Student: The target is an ABM domain-containing protein from Bradyrhizobium: MKHFMIRYQFKNGTTEEWHREIARFIKAIDGDPELKGRIFYRVLKARDEGSYFHLASASDEGAQKALQSRDFFRAYQEMTRKIAGGEVTVTPIEVIDQTIASAG

The starting minibinder is: FSENMRRARDSLEGALFMAGTVEDLRFLSAQELRKIDLSEQPPEHVDLLRFIVNNPPRSPEEGERKYREYSAILEGLLEELKRMEAEAAR

Co-folded model of the target and the binder:
């Protein structure tokens, strides 16, 4: 499984509009039969700060390539860079340990 | 396989995940050149990064061709770094 952490500071636009774009992106993943169940994407915001974190996982390299080929993913990446003022850090990460999934 | 090379590999892999335009690929190549110790990298990797930075698209159509071309170049660099890491771990 491939894991990435996306980090940035919110710099442009409004959080209300950005959260709507995020919701649209998440729904597009969940509605895609080749991505659903193979792409796991969580968007997090630090409270009281402008820091955002995306935790993205793909079941395998094939799932990752499928996501990257989607026009809505490329559009979302461009919007993310605009929101952050061009400063986005993406780090491959690994799971060291985790509890058993409980909330589904 | 040095810590600098490991950082270059991780940075490249992460940035390629999110790169959606030729401008994204050029930006990440410039970041790579600023972040790494160039004396510790293969000279051809440095040359390819500089090539990408110095050759912007001149039209939207060229942008799509160069996105594919530069993606392939950077994927190739990533794969070479992975092979070097695997060889060093033997």
């Amino acid at each position: 499984m491939k894991h990435f952490m996306i980090r940035y500071q919110f710099k442009n636009g409004t959080t209300e509009e950005w959260h709507r774009e995020i919701a649209r992106f998440i729904k597009a993943i969940d509605g895609d039969p080749e991505l659903k169940g193979r792409i796991f994407y969580r968007v997090l915001k630090a409270r009281d700060e402008g820091s955002y974190f995306h935790l993205a996982s793909a079941s395998d390299e094939g799932a990752q390539k499928a996501l990257q080929s989607r026009d809505f993913f490329r559009a979302y990446q461009e919007m993310t860079r605009k929101i952050a003022g061009g400063e986005v850090t993406v780090t491959p990460i690994e799971v060291i340990d985790q509890t058993i999934a409980s909330a589904g | 396989f040095s810590e600098n090379m490991r950082r270059a590999r991780d940075s490249l892999e992460g940035a390629l995940f999110m790169a959606g335009t030729v401008e994204d690929l050029r930006f990440l190549s410039a970041q790579e050149l600023r972040k790494i110790d160039l004396s510790e990298q293969p000279p051809e990797h440095v040359d390819l990064l500089r090539f990408i930075v110095n050759n912007p698209p001149r039209s939207p159509e060229e942008g799509e061709r160069k996105y594919r071309e530069y993606s392939a170049i950077l994927e190739g660099l990533l794969e070479e770094l992975k092979r070097m890491e695997a060889e060093a771990a033997r």

Where does it sit?

Tutor: Across the target's strand residues Phe4, Ile6 and Val90, and against its helical residues Gln68, Arg74 and Arg81. Every structure and binding effect here is computed, not measured.

Student: Binder Leu28 and Glu32, in helix 2, make no steady contact. Does p.Leu28Phe/p.Glu32Leu retain, exceed or fall short of the starting design's predicted binding?

Tutor: It is predicted to far exceed it, and becomes the incumbent, the design that mutants build on. Phe28 meets target Val88 and Val90, the pose shifts, and binder Phe27 reaches target Arg81. Leu32 makes no steady contact, so the ring covering the valines is the likelier cause, though neither substitution is tested alone.

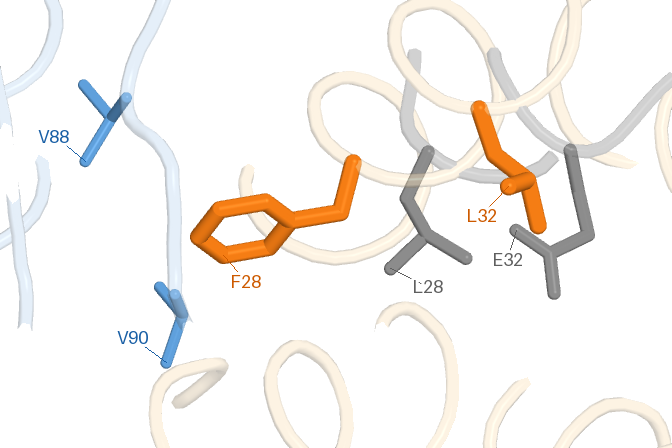
Substitutions p.Leu28Phe/p.Glu32Leu with target Val88 and Val90, showing old side chains gray, new ones orange and target residues blue. Only one of the repeated predictions is pictured each time, with dashes for its possible hydrogen bonds; some don't hold up in repeat predictions, and the text doesn't count them.

Student: Binder Phe27 lies against target Arg81, Gly86, Glu87 and Val88, and binder Gln31 hydrogen-bonds to that valine's backbone. Does p.Phe27Trp/p.Gln31Asn make it stickier?

Tutor: No, far less sticky in the prediction. Trp27 only grazes the target and Asn31 loses steady contact. Probably the indole fits poorly and the shorter amide cannot reach.

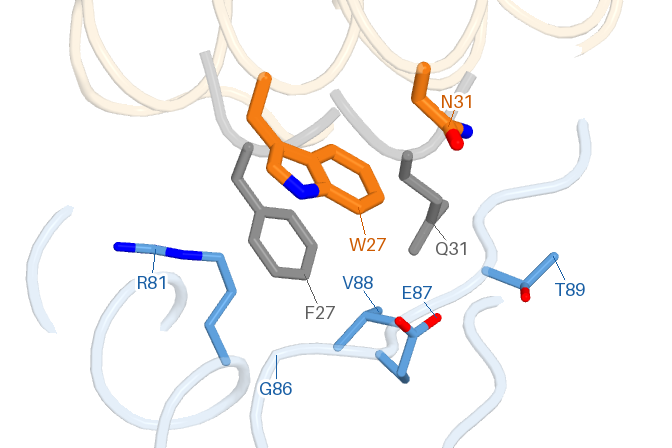
Substitutions p.Phe27Trp/p.Gln31Asn with target Arg81, Glu87 and Val88.

Student: Met18, in binder helix 1, touches target Ile6, Phe73 and Val90. Binder Glu23 brushes target Arg81, and binder Glu64 pairs with target Arg74. Is weaker binding predicted for p.Met18Tyr/p.Glu23Asp/p.Phe27Ala/p.Glu64Gln?

Tutor: Yes, far weaker binding is predicted. Tyr18 still packs and Asp23 stays marginal, but Ala27 gives up most of the ring's contacts and Gln64 loses the salt bridge, plausibly the costlier changes.

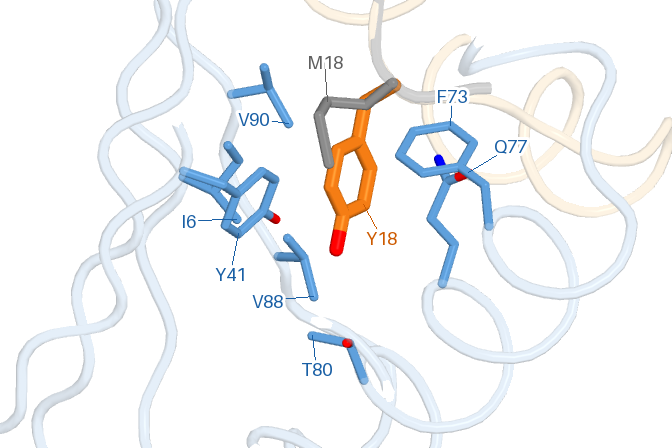
Substitution p.Met18Tyr with target Ile6, Phe73, Gln77 and Val90.

Student: In helix 1, binder Asp10 touches target Pro92, and binder Phe17 nestles against target Phe4, Ala56 and Gln64. How would you classify binding after p.Asp10Phe/p.Phe17Thr/p.Phe27Leu/p.Phe28Tyr?

Tutor: Greatly decreased, as modelled. Phe10 keeps the proline contact, and Thr17 hydrogen-bonds to target Gln64 but leaves Ala56. Leu27 keeps only target Val88, and Tyr28 only Val90. Thinner hydrophobic packing may be responsible.

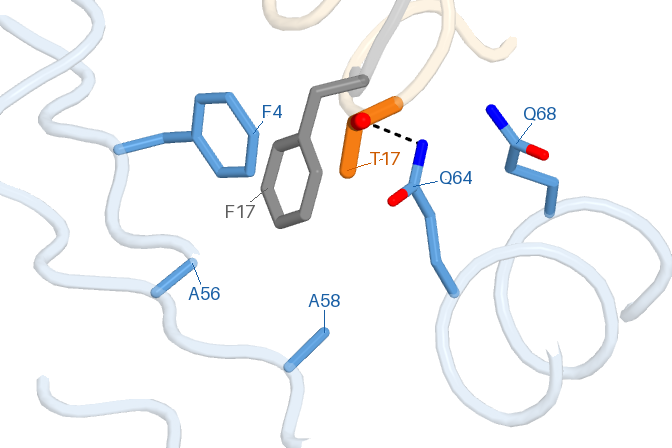
Substitution p.Phe17Thr with target Phe4, Ala56 and Gln64.

Student: In helix 2, binder Asp24 forms a salt bridge with target Arg81, while binder Phe28 covers the two valines. Does p.Asp24Asn/p.Phe28Leu match, exceed or fall short of the incumbent?

Tutor: Its predicted binding falls far short. Asn24 still hydrogen-bonds to the arginine, but without the charge, and Leu28 merely skims target Val88. Both losses probably matter.

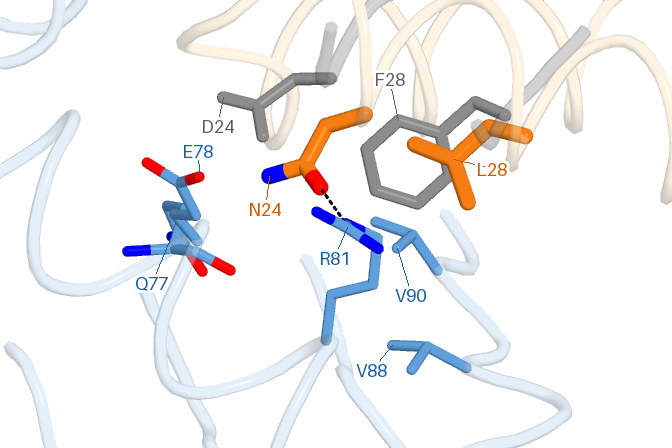
Substitutions p.Asp24Asn/p.Phe28Leu with target Arg81, Val88 and Val90.

Student: Does p.Asp10Trp/p.Phe17Gln, changing the residues that rest on target Pro92 and Phe4, make the binder stickier?

Tutor: No, it is computed to be much less sticky. No reliable pose emerges to show contacts, but a polar amide presumably replaces the phenyl ring poorly.

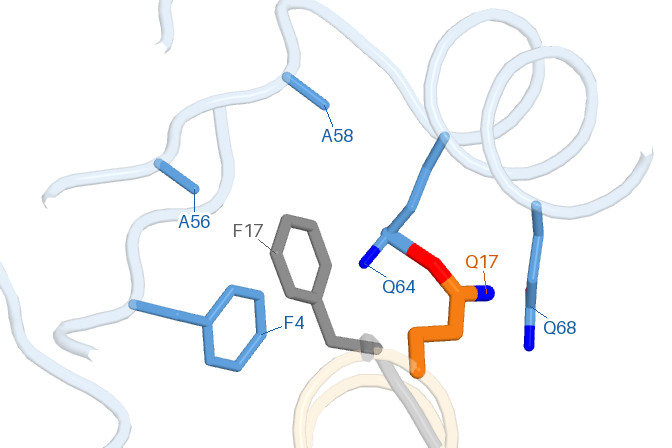
Substitution p.Phe17Gln with target Phe4, Ala56 and Gln64.

Student: Binder Phe27 spans target Arg81 and the nearby loop, and Glu75, in binder helix 4, pairs with target Lys65. Is p.Phe27Ser/p.Glu75Asp expected to bind less well?

Tutor: Yes, much weaker binding is expected. The placement is uncertain, though serine seems too small and polar to cover what the ring covers.

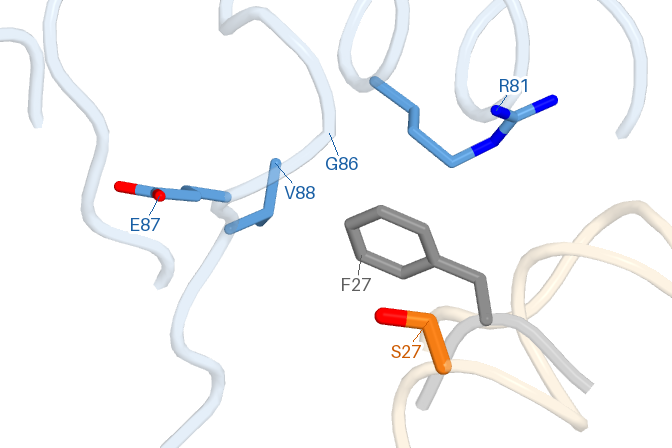
Substitution p.Phe27Ser with target Arg81, Gly86, Glu87 and Val88.

Student: In the binder's loop, the Gly20 backbone hydrogen-bonds to target Arg74, which binder Thr21 also touches. Is predicted binding increased, decreased or unchanged by p.Gly20Trp/p.Thr21Glu?

Tutor: Sharply decreased in the prediction, with no dependable pose. Glycine permits backbone angles that tryptophan resists, so the turn may be distorted.

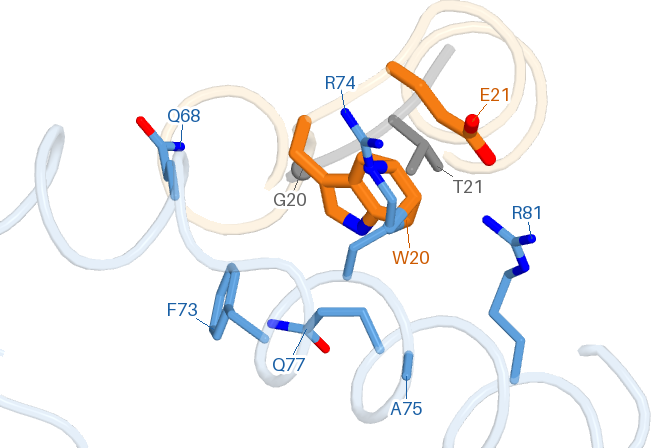
Substitutions p.Gly20Trp/p.Thr21Glu with target Arg74, Gln77 and Arg81.

Student: Binder Glu13 and Lys35 pair with target Lys2 and Glu87. Binder Gly14 grazes target Phe4 and Val90, near the patch under binder Met18. How does p.Glu13Gln/p.Gly14Val/p.Met18Ile/p.Lys35Asn compare with the incumbent?

Tutor: Modelled binding falls far short, and the mutant cannot be placed confidently. Removing two charges and adding branched side chains at a close approach could each hurt.

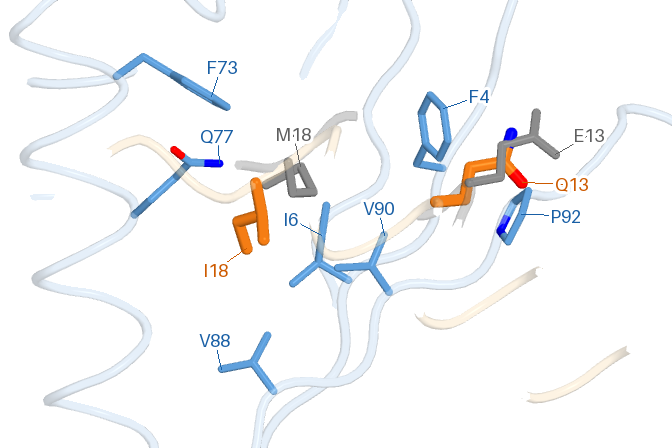
Substitutions p.Met18Ile/p.Glu13Gln with target Phe4, Ile6, Val90 and Pro92.

Student: Binder Leu16 has a backbone hydrogen bond to target Gln68, and binder Asp24 has its salt bridge. Is p.Leu16Gln/p.Asp24Tyr stickier?

Tutor: No, far less sticky by prediction. Gln16 keeps the backbone bond, while Tyr24 leans on target Gln77 and Arg81. That packing apparently cannot replace the charge pair.

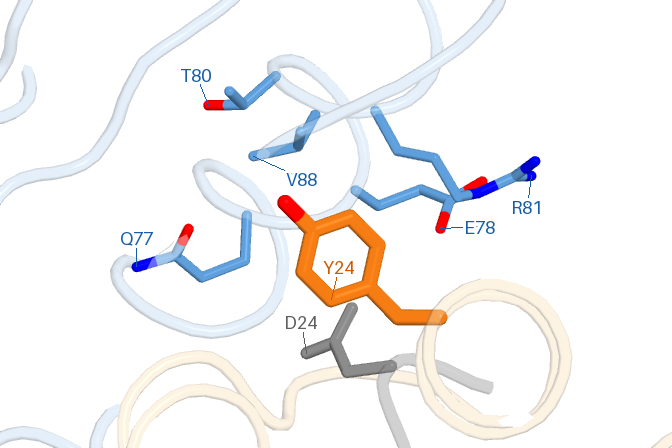
Substitution p.Asp24Tyr with target Gln77 and Arg81.

Student: Is weaker binding predicted for p.Met18Arg/p.Asp24Leu/p.Phe27Trp/p.Phe28Asn, whose original residues cover target Ile6, Arg81, Val88 and Val90?

Tutor: Yes, far weaker binding is predicted. There is no trustworthy pose, but polar groups on a hydrophobic patch and a missing acid beside the arginine are likely liabilities.

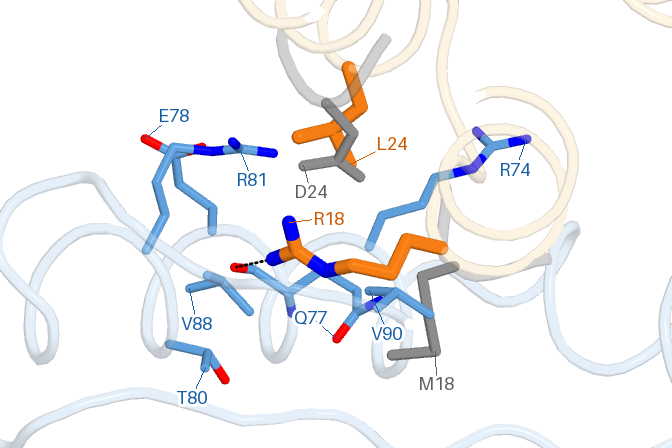
Substitutions p.Met18Arg/p.Asp24Leu with target Gln77, Arg81 and Val90.

Student: Binder Glu13 touches target Phe4 and Pro92 besides Lys2, and binder Arg34 hydrogen-bonds to the backbone of target Gly86. How would you classify p.Glu13Asp/p.Arg34Thr?

Tutor: Computed binding is greatly decreased. Asp13 keeps the salt bridge but loses the proline, and Thr34 has no steady partner. Both may simply be too short.

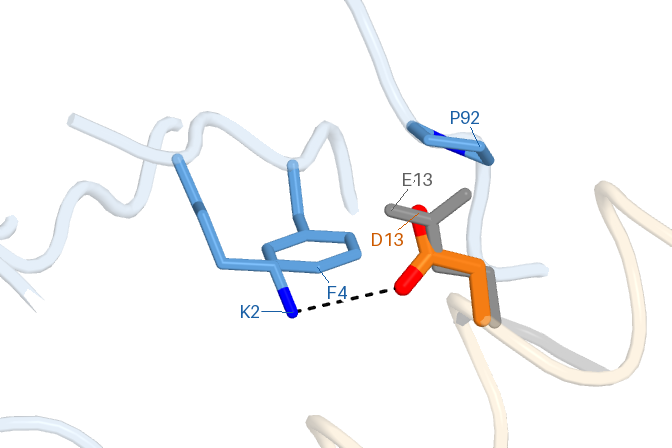
Substitution p.Glu13Asp with target Lys2, Phe4 and Pro92.

Student: Binder Phe17, whose ring rests on target Phe4, and binder Ala19 both make backbone hydrogen bonds to target Gln68. Does p.Phe17His/p.Ala19Leu retain, exceed or fall short of the incumbent's modelled binding?

Tutor: It is predicted to fall far short, without a settled pose. Histidine may be too polar for this patch, and leucine may crowd the turn.

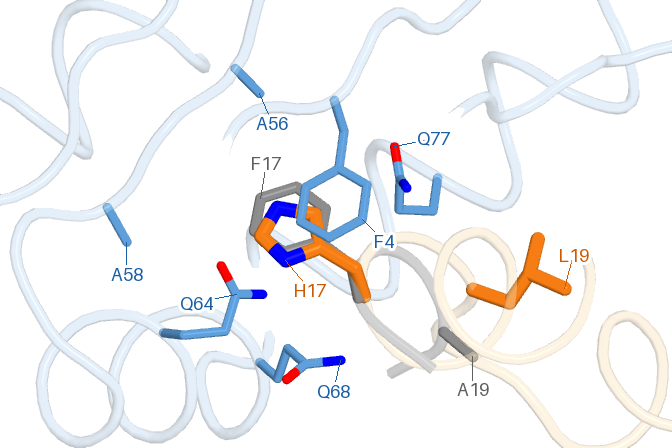
Substitutions p.Phe17His/p.Ala19Leu with target Phe4, Ala56 and Gln68.

Student: Binder Thr21 touches target Arg74, while binder Asn4, Lys66 and Leu77 have no steady target contact. Does p.Asn4Ser/p.Thr21Ser/p.Lys66Leu/p.Leu77Ile make it stickier?

Tutor: Yes, stickier in the prediction, and this mutant becomes the incumbent. Ser21 brushes target Arg81, the other three stay off the interface, and binder Phe17 gains target Ala58. These small changes do not clearly explain the gain.

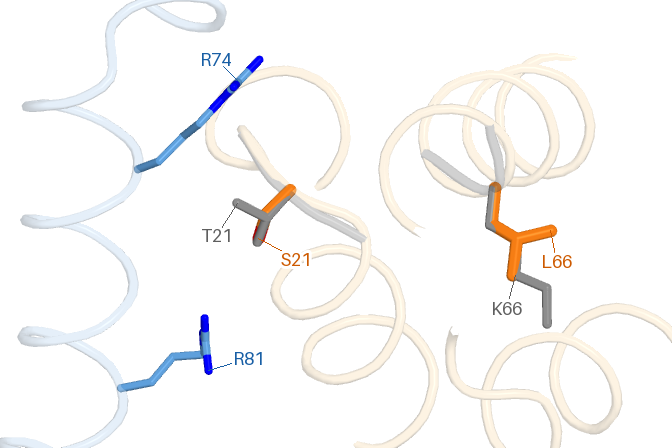
Substitutions p.Thr21Ser/p.Lys66Leu with target Arg74 and Arg81.

Student: Binder Phe27 and Arg34 both meet the target loop at Gly86. Is p.Phe27Tyr/p.Arg34Leu expected to bind less well than the new incumbent?

Tutor: Yes, much weaker binding is expected. Tyr27 trades packing on the loop for hydrogen bonds to the backbone of target Gly86 and Val88, and Leu34 loses the arginine's bond. The new bonds apparently do not repay those losses.

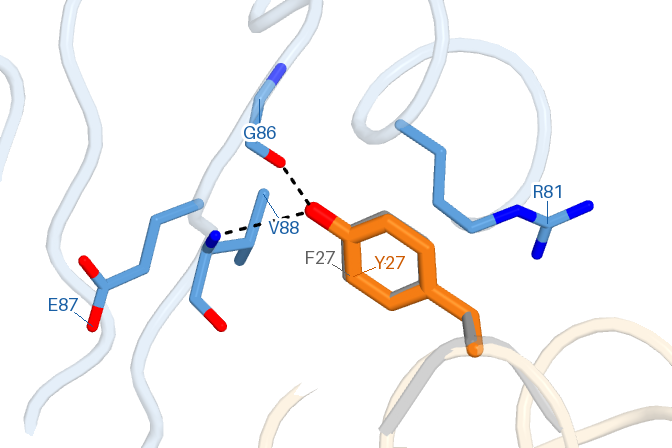
Substitution p.Phe27Tyr with target Arg81, Gly86 and Val88.

Student: Binder Ala19 bonds to target Gln68, and binder Gln31 holds target Glu87 and Val88. Is computed binding increased, decreased or unchanged by p.Ala19Glu/p.Gln31Lys?

Tutor: Greatly decreased, as modelled. The pose shifts, leaving Glu19 just grazing target Gln77, and Lys31 target Val88. Losing both hydrogen bonds is a plausible cause.

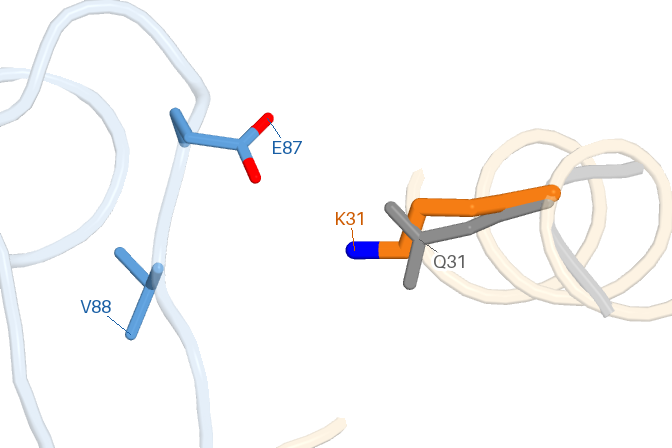
Substitution p.Gln31Lys with target Glu87 and Val88, the old binder overlaid on the new pose.

Student: Binder Ser11 skims target Val90, and binder Asp24 still pairs with target Arg81. Does p.Ser11Val/p.Asp24Tyr match, exceed or fall short of the incumbent?

Tutor: Predicted binding falls far short. Val11 has no steady contact, and Tyr24 lies on target Arg81 and Val88, while binder Phe27 loses the arginine. Again the missing charge is a likely cost.

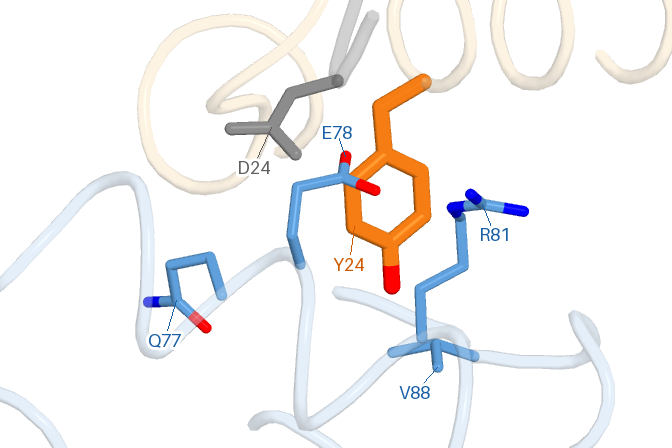
Substitution p.Asp24Tyr with target Arg81 and Val88.

Student: Does p.Gln31Tyr/p.Glu64Tyr, replacing the partners of target Val88 and Arg74, make the binder stickier?

Tutor: No, it is computed to be far less sticky, and its pose is unresolved. Tyrosines probably reproduce neither the amide's hydrogen bond nor the salt bridge.

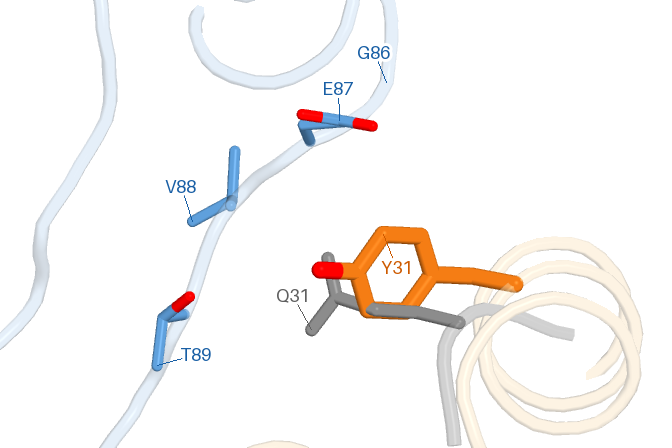
Substitution p.Gln31Tyr with target Glu87 and Val88.

Student: Which design is best overall?

Tutor: The one carrying p.Asn4Ser/p.Thr21Ser/p.Leu28Phe/p.Glu32Leu/p.Lys66Leu/p.Leu77Ile, which has a confidently modelled interface and is predicted to bind far better than the start: FSESMRRARDSLEGALFMAGSVEDLRFFSAQLLRKIDLSEQPPEHVDLLRFIVNNPPRSPEEGERLYREYSAILEGILEELKRMEAEAAR

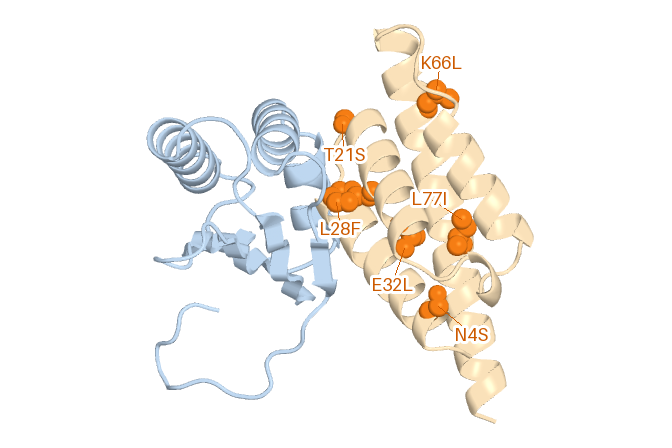
The final complex, with the target pale blue, the binder pale orange and side chains that differ from the start as orange spheres.

Student: What does this target want from a binder?

Tutor: The substitutions come in groups, so each position's role is inferred. The predictions favor a hydrophobic center: binder Phe17 on target Phe4 and Ala56, binder Met18 on target Ile6 and Phe73, binder Phe27 on the target loop, and binder Phe28 on target Val90.

Around it, they favor acids at binder positions 24 and 64 for target Arg81 and Arg74, and long polar side chains, binder Gln31, Arg34 and Lys35, for the target loop from Gly86 to Val88. Binder Ala19 and Gly20 seem best kept small, with their backbone hydrogen bonds intact. The predictions disfavor mutants that shrink, enlarge or add polarity to the central phenylalanines, neutralize those acids, or shorten the side chains reaching the target's backbone.